# A nanobody against ribosomal protein bL21

The binder covers a patch of strands and loops on large ribosomal subunit protein bL21 from Agathobacter rectalis, where nonpolar side chains lie among charged and polar ones. Every structure and binding outcome here is a computed prediction, and none has been measured in an experiment.

Target: MYAIIATGGKQYKVSEGDIITIEKLGVEAGEKVTFDQVLVVGGDDLKVGDPTVAGATVEASVVKEGRAKKVIVYKYKRKTGYHKKNGHRQAFTQVKIEKING

Starting nanobody: QVQLVESGGGLVQAGGSLRLSCAASGRTFSISMMGWFRQAPGKEREFVAAISGSGGDTYYADSVKGRFTISRDNAKNTVYLQMNSLKPEDTAVYYCAAADASYSGKPTEYFFQYWGQGTQVTVSS

Here is the predicted structure of the unmutated complex.
């Protein structure tokens, strides 16, 4: 069984046990969150939302939060010290999908 | 970008009622938990009430439980706070907040990604 959830303006296809990286939620490791914007529940029966599947939720636990490192290593191989450019670190939350309630 | 706009604040006598509304607009597709916080002058912002994205779970601060009711209309992307039996201690700026997921329990303010500008509620004795 799988679900498609919406969070942080993005969509994710998930199954129980999956670990995914999503937009930062402001939570700490070990905390539990629920994704209640479920667009699709698939498996034996397909349920497609209008726009969400009524009553469907996805429970997750927080693995960690952090910031992605910008890709600056390849530019360091150049002779010049051209480091600047787009050094944005995108904040994220990593969660483990514990249960899909379809 | 998500925008939250509160309305319904004002002056009311103790024992009276007010109903606050907060409409979300913009990229609201992934908005899940919504809630209300309040801040009295010289005090820290405190949790008032929250409702899950589905509307199935509600949470209240102990100081308002039994007097305030949170509800939502997902077709309108709007959350409401019905405030009954108002006390002077309820005087504050009330802020609407929204998050990209739902928290199991009373959330802290740090769980919420989107905030309104606030609406003043003043309860006279």
């Amino acid at each position: 069984m799988y679900a498609i959830i919406a969070t942080g303006g993005k969509q994710y296809k998930v199954s129980e046990g999956d670990i995914i990286t999503i937009e930062k939620l402001g939570v700490e490791a070990g905390e539990k969150v629920t994704f209640d914007q479920v667009l699709v529940v698939g498996g034996d029966d397909l349920k497609v939302g209008d726009p969400t599947v009524a009553g469907a939720t996805v429970e997750a636990s927080v693995v960690k939060e952090g910031r992605a490192k910008k890709v600056i290593v390849y530019k360091y191989k150049r002779k010049t010290g051209y480091h600047k450019k787009n050094g944005h670190r995108q904040a994220f939350t990593q969660v483990k999908i514990e249960k899909i309630n379809g | 970008q998500v925008q939250l706009v509160e309305s319904g604040g004002g002056l009311v006598q103790a024992g009276g009622s007010l109903r606050l509304s907060c409409a979300a607009s913009g990229r609201t597709f992934s908005i899940s938990m919504m809630g209300w916080f309040r801040q009295a002058p010289g005090k820290e912002r405190e949790f008032v009430a929250a409702i899950s994205g589905s509307g199935g779970d509600t949470y209240y601060a102990d100081s308002v439980k039994g007097r305030f009711t949170i509800s939502r209309d997902n077709a309108k992307n709007t959350v409401y706070l019905q405030m009954n039996s108002l006390k002077p201690e309820d005087t504050a700026v009330y802020y609407c907040a929204a998050a990209d997921a739902s928290y199991s329990g009373k959330p802290t303010e740090y769980f919420f990604q989107y905030w309104g500008q606030g609406t003043q509620v003043t309860v006279s004795s």

Numbering is sequential along each chain, with no antibody scheme. Each substitution is made in the binder's loops (CDR1, CDR2 or CDR3) and judged against the working design, the best so far.

## CDR3 along the target's strands

Q: Ser104 in CDR3 only grazes target Lys32. Ser104Arg would impair predicted recognition of the target. True?

A: True, predicted recognition is impaired, and the binder has no reliable placement. A long, positive side chain may be unwelcome beside a lysine.

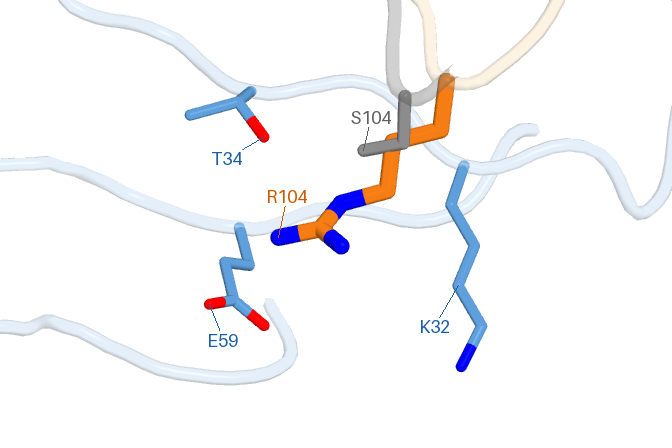
Ser104Arg, with the old side chain gray, the new one orange, and target Lys32, Thr34 and Glu59 blue. In every panel, a dashed line is a polar contact in that particular model; only those that persist from model to model count as bonds in the text.

Q: Ala101 in CDR3 rests against target Leu25 and Phe35. Does Ala101Trp give better predicted affinity than the working design has?

A: No, predicted affinity is poorer, and the pose is uncertain. Tryptophan suits nonpolar neighbours chemically, but is probably too bulky for this space.

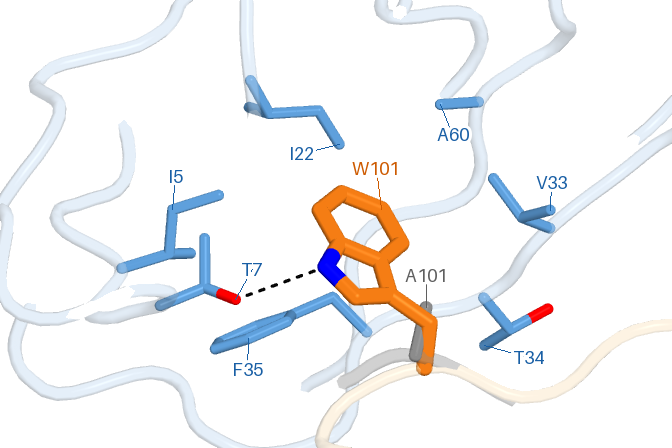
Ala101Trp among target residues including Thr7, Val33 and Phe35.

## The edge of CDR1

Q: Arg27 in CDR1 makes no lasting target contact. Up, down or flat: how does Arg27Phe affect modelled binding?

A: Flat, so the substitution is not kept. Phe27 finds no steady partner either, which may be why. The pose shifts: binder Asp100 gains a hydrogen bond to target Thr7, and packing appears at target Val33 and Lys24, while binder Gly53 and Ser102 lose their bonds to target Asp36 and binder Ala101 leaves target Leu25.

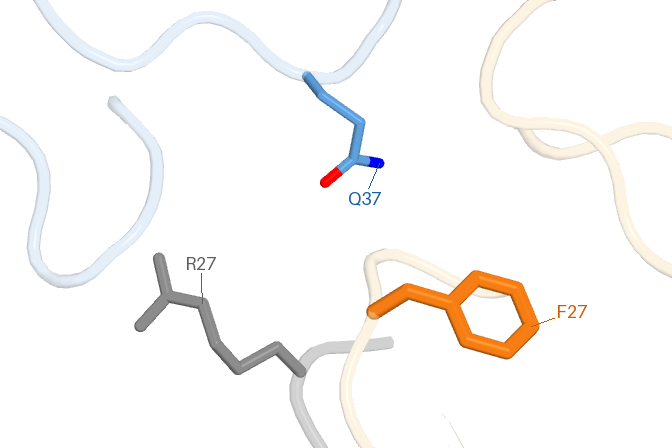
Arg27Phe near target Gln37, with the old binder laid onto the new pose.

## The nonpolar patch and its borders

Q: Ala101Gly removes the CDR3 methyl group that meets target Leu25 and Phe35. In predicted binding, is this an improvement or a regression?

A: A large predicted regression, with no dependable pose. Glycine likely leaves the nonpolar patch uncovered and makes the loop floppier.

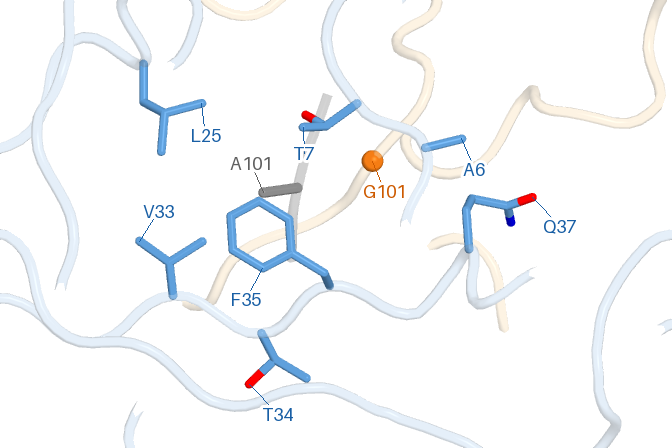
Ala101Gly with target residues including Leu25, Val33 and Phe35.

Q: Ser32 in CDR1 sits against target Asp36 and hydrogen-bonds to it. Would Ser32Lys strengthen the modelled grip?

A: No, it greatly weakens the modelled grip, and no clear pose emerges. Although lysine complements aspartate in charge, it is probably too long for this close contact.

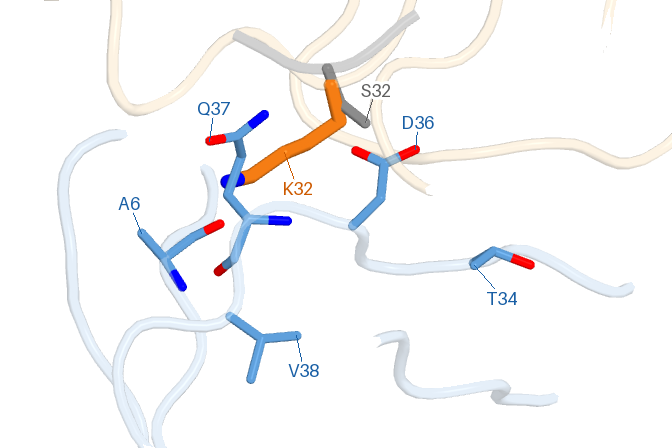
Ser32Lys near target Thr34, Asp36 and Gln37, with the variant laid onto the earlier design's pose.

Q: Phe111 in CDR3 lies against target Leu25, Val27 and Val33. Phe111Tyr would impair predicted recognition. True?

A: True, predicted recognition suffers badly, and the binder's position is unsettled. The added hydroxyl may be pushed among nonpolar groups that offer it no hydrogen bond.

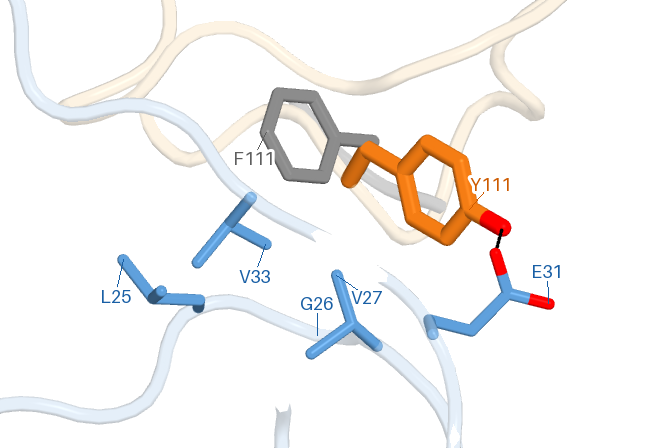
Phe111Tyr with target residues including Leu25, Val27 and Val33.

Q: Asp100 in CDR3 touches target Gly8 and hydrogen-bonds through its backbone to target Thr7. Does Asp100Leu give better computed affinity?

A: No, computed affinity is poorer, without a trustworthy pose. Leucine could make the same backbone bond, so the side chain itself seems to matter, perhaps because this border suits a polar group.

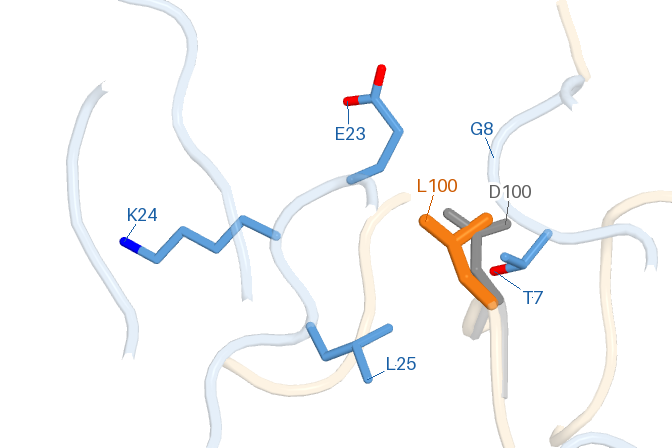
Asp100Leu with target residues including Thr7, Gly8 and Lys24.

## CDR2 beside target Asp36

Q: Ser54 in CDR2 just brushes target Asp36. Would Ser54Gly strengthen the predicted grip?

A: Yes, it strengthens predicted binding, and Ser54Gly enters the working design. Gly54 has no steady contact itself. Binder Asp100 gains a hydrogen bond to target Thr7, and binder Tyr103 and Ser104 gain bonds to the target backbone at Glu28 and Lys32, respectively. Binder Gly53 and Ser102 lose their bonds to target Asp36, and binder Ala101 leaves target Leu25. Glycine's flexibility may let the loops settle differently.

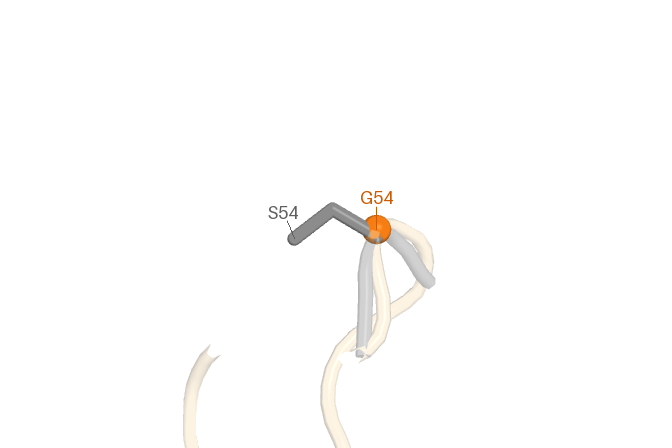
Ser54Gly, with the old binder laid onto the new pose and no target residue close enough to draw.

## CDR3 from target Leu25 to Thr34

Q: Binder Phe111 now contacts target Leu25 and Val27 and shares a backbone hydrogen bond with that leucine. Up, down or flat: how does Phe111Leu affect predicted binding?

A: Sharply down, with no convincing predicted pose. Being nonpolar appears insufficient here, and the broad, flat ring probably matters.

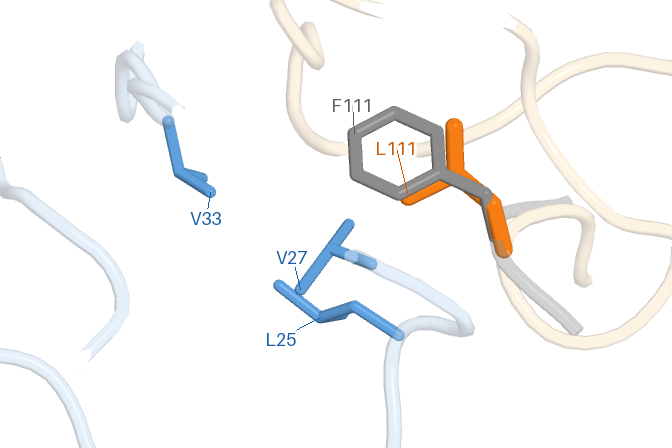
Phe111Leu beside target Leu25, Val27 and Val33.

Q: Binder Ser104 now leans on target Lys32, hydrogen-bonding to its backbone through both backbone and hydroxyl. Is Ser104Ala an improvement or a regression in modelled binding?

A: A large modelled regression. The bond between backbones survives, but the hydroxyl bond and packing go, as does binder Tyr103's bond to target Glu28. Serine may help seat this stretch of loop.

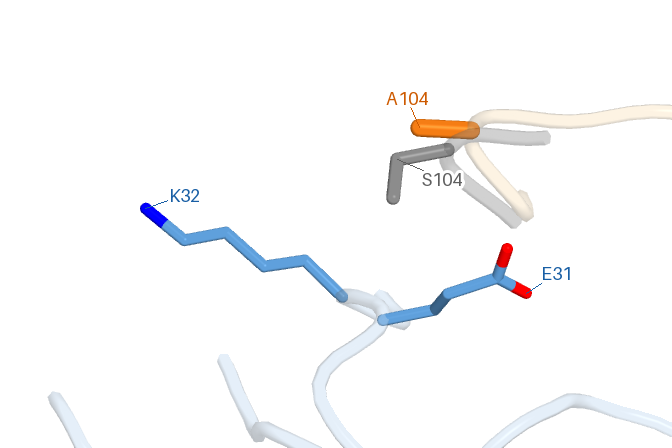
Ser104Ala beside target Glu31 and Lys32.

Q: With Ser54Gly in place, binder Phe111 covers target Leu25 and Val27. Phe111Tyr would impair predicted recognition in this setting. True?

A: True, predicted recognition is again severely impaired, and the pose is unreliable. The repeat supports the inference that a hydroxyl fits this patch poorly.

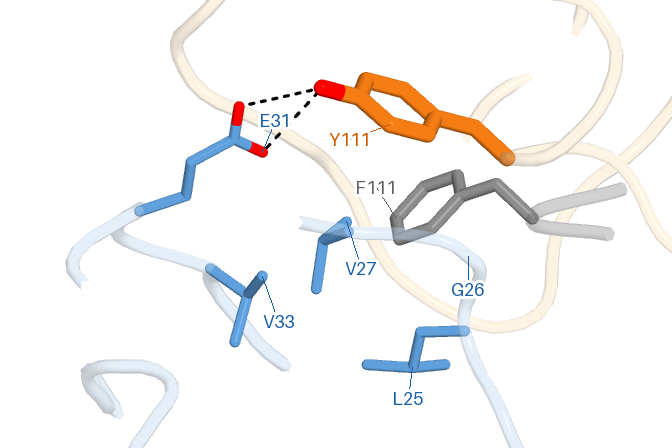
Phe111Tyr with target residues including Leu25, Gly26 and Val27.

Q: Tyr103 in CDR3 lies against target Val27 and Glu31 and hydrogen-bonds to the backbone of target Glu28. Does Tyr103Gly give better predicted affinity?

A: No, predicted affinity is far poorer, and the binder cannot be placed with confidence. Removing the side chain likely costs both packing and loop stiffness.

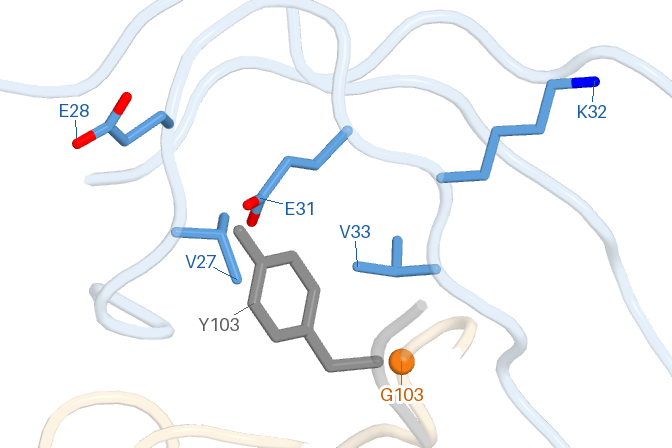
Tyr103Gly with target residues including Val27, Glu28 and Glu31.

Q: Tyr103Leu replaces that same tyrosine, which touches target Val27, Glu28 and Glu31. Would it strengthen the computed grip?

A: Yes, it greatly strengthens computed binding, and Tyr103Leu joins Ser54Gly in the working design. Leu103 keeps the packing against target Val27 and Glu31. The bond to target Glu28 disappears, as does binder Ser104's hydroxyl bond to target Lys32, so neither seems essential. Set beside glycine, this suggests that nonpolar packing is what counts, and that leucine fits more neatly than tyrosine.

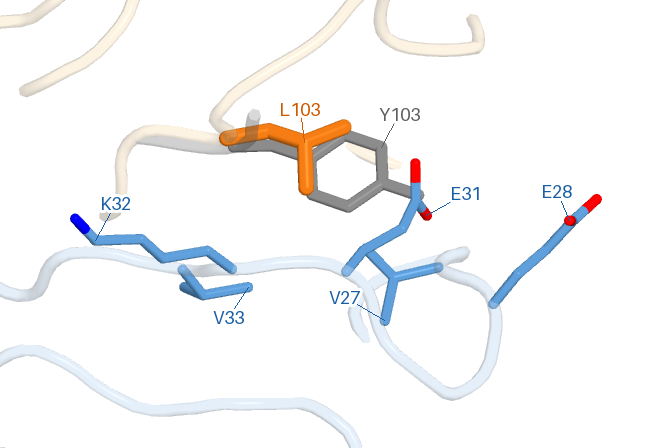
Tyr103Leu with target residues including Val27, Glu31 and Val33.

Q: Ser102 in CDR3 pairs its backbone with that of target Thr34. Up, down or flat: how does Ser102Asn affect predicted binding?

A: Predicted binding is far down. Asn102 keeps the pairing, adds packing and a hydrogen bond at target Thr34, and bonds to target Asp36. Binder Ala101 regains target Leu25, the backbone bond to target Gln37 passes from binder Ser30 to Ile31, and binder Asp100 loses its bond to target Thr7. That loss may contribute, but the contacts do not explain so large a drop.

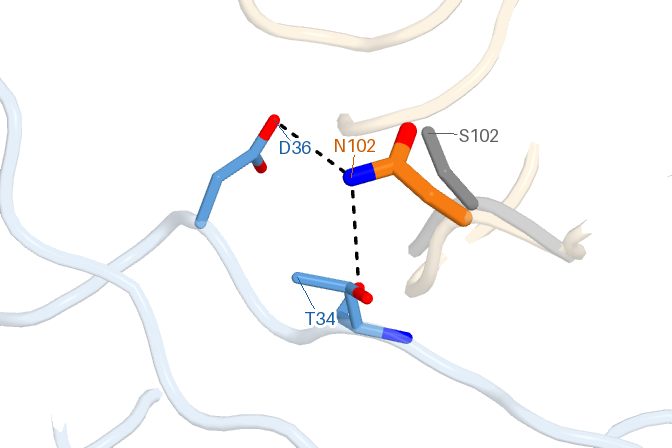
Ser102Asn beside target Thr34 and Asp36.

## Around target Phe35 and Asp36

Q: Gly53 in CDR2 makes only glancing contact with target Asp36. Is Gly53Asn an improvement or a regression in computed binding?

A: A large computed regression. Asn53 skims the same aspartate, so the contacts offer no explanation. The loop may need a backbone shape that glycine adopts more easily.

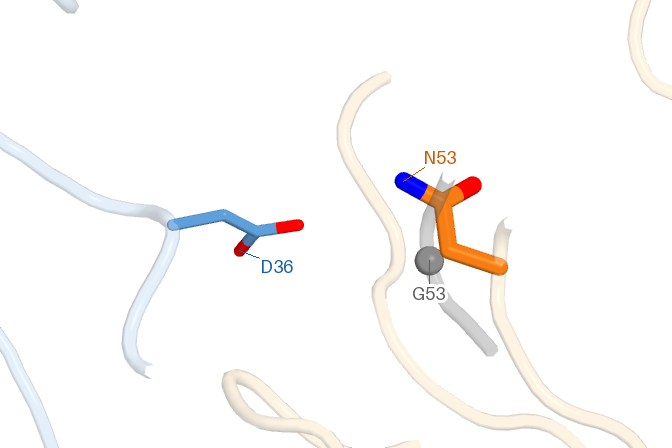
Gly53Asn beside target Asp36.

Q: Binder Ala101 now rests only on target Phe35. Ala101Val would impair predicted recognition. True?

A: Not true; predicted recognition improves, and Ala101Val is carried forward. Val101 reaches target Leu25, Val33 and Phe35. Valine plausibly fills a space that glycine and alanine underfill and tryptophan overcrowds.

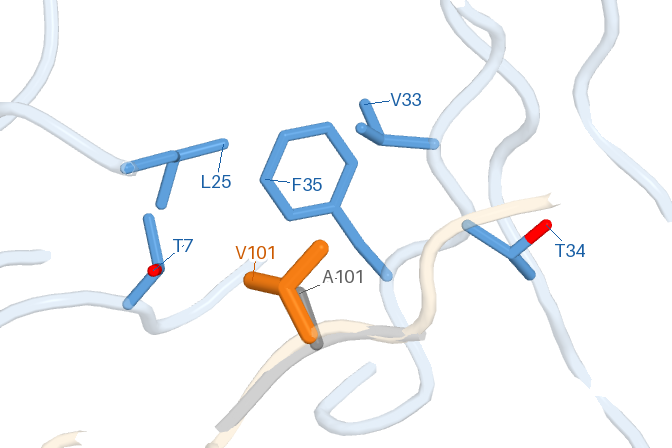
Ala101Val with target residues including Leu25, Val33 and Phe35.

Q: Ser32 in CDR1 still touches and hydrogen-bonds to target Asp36. Does Ser32Leu give better predicted affinity than the working design has?

A: No, predicted affinity is much poorer, with no secure pose. Leucine's side chain cannot make the hydrogen bond and, like lysine's, is probably too large.

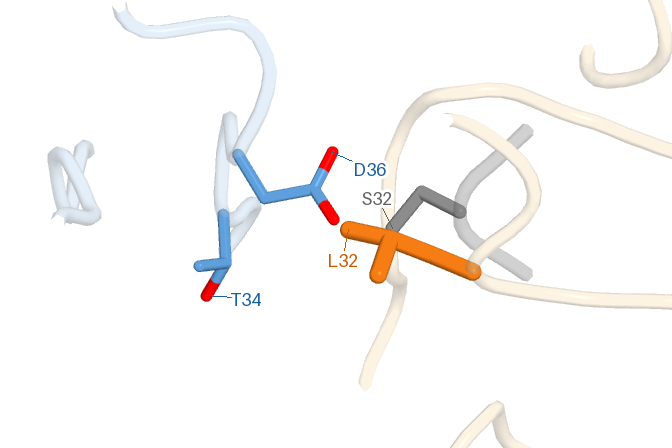
Ser32Leu beside target Thr34 and Asp36.

## The whole interface

The best design is Ser54Gly+Ala101Val+Tyr103Leu, with a confidently modelled interface and far better predicted binding than the starting nanobody.

Final sequence: QVQLVESGGGLVQAGGSLRLSCAASGRTFSISMMGWFRQAPGKEREFVAAISGGGGDTYYADSVKGRFTISRDNAKNTVYLQMNSLKPEDTAVYYCAAADVSLSGKPTEYFFQYWGQGTQVTVSS

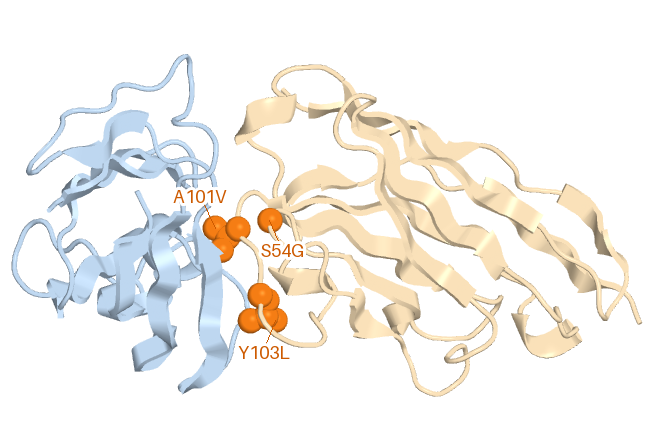
The final complex, with the target pale blue, the binder pale orange, and side chains that differ from the start as orange spheres.

The predictions favor a CDR3 that covers target Leu25, Val27, Val33 and Phe35 with closely fitted nonpolar side chains: valine at binder position 101, leucine at 103 and phenylalanine at 111. Between these, they favor keeping binder Ser102 and Ser104, whose backbones pair with target Thr34 and Lys32. At the borders they favor short polar side chains, with binder Ser32 meeting target Asp36 and binder Asp100 meeting target Thr7 and Gly8. In CDR2, they prefer glycine at both 53 and 54.

In the binder, the predictions disfavor larger side chains at 32, 53 and 102, leucine at 100, tryptophan at 101, glycine at 101 or 103, arginine or alanine at 104, and tyrosine or leucine at 111. On this surface, a good fit appears to count for more than extra hydrogen bonds.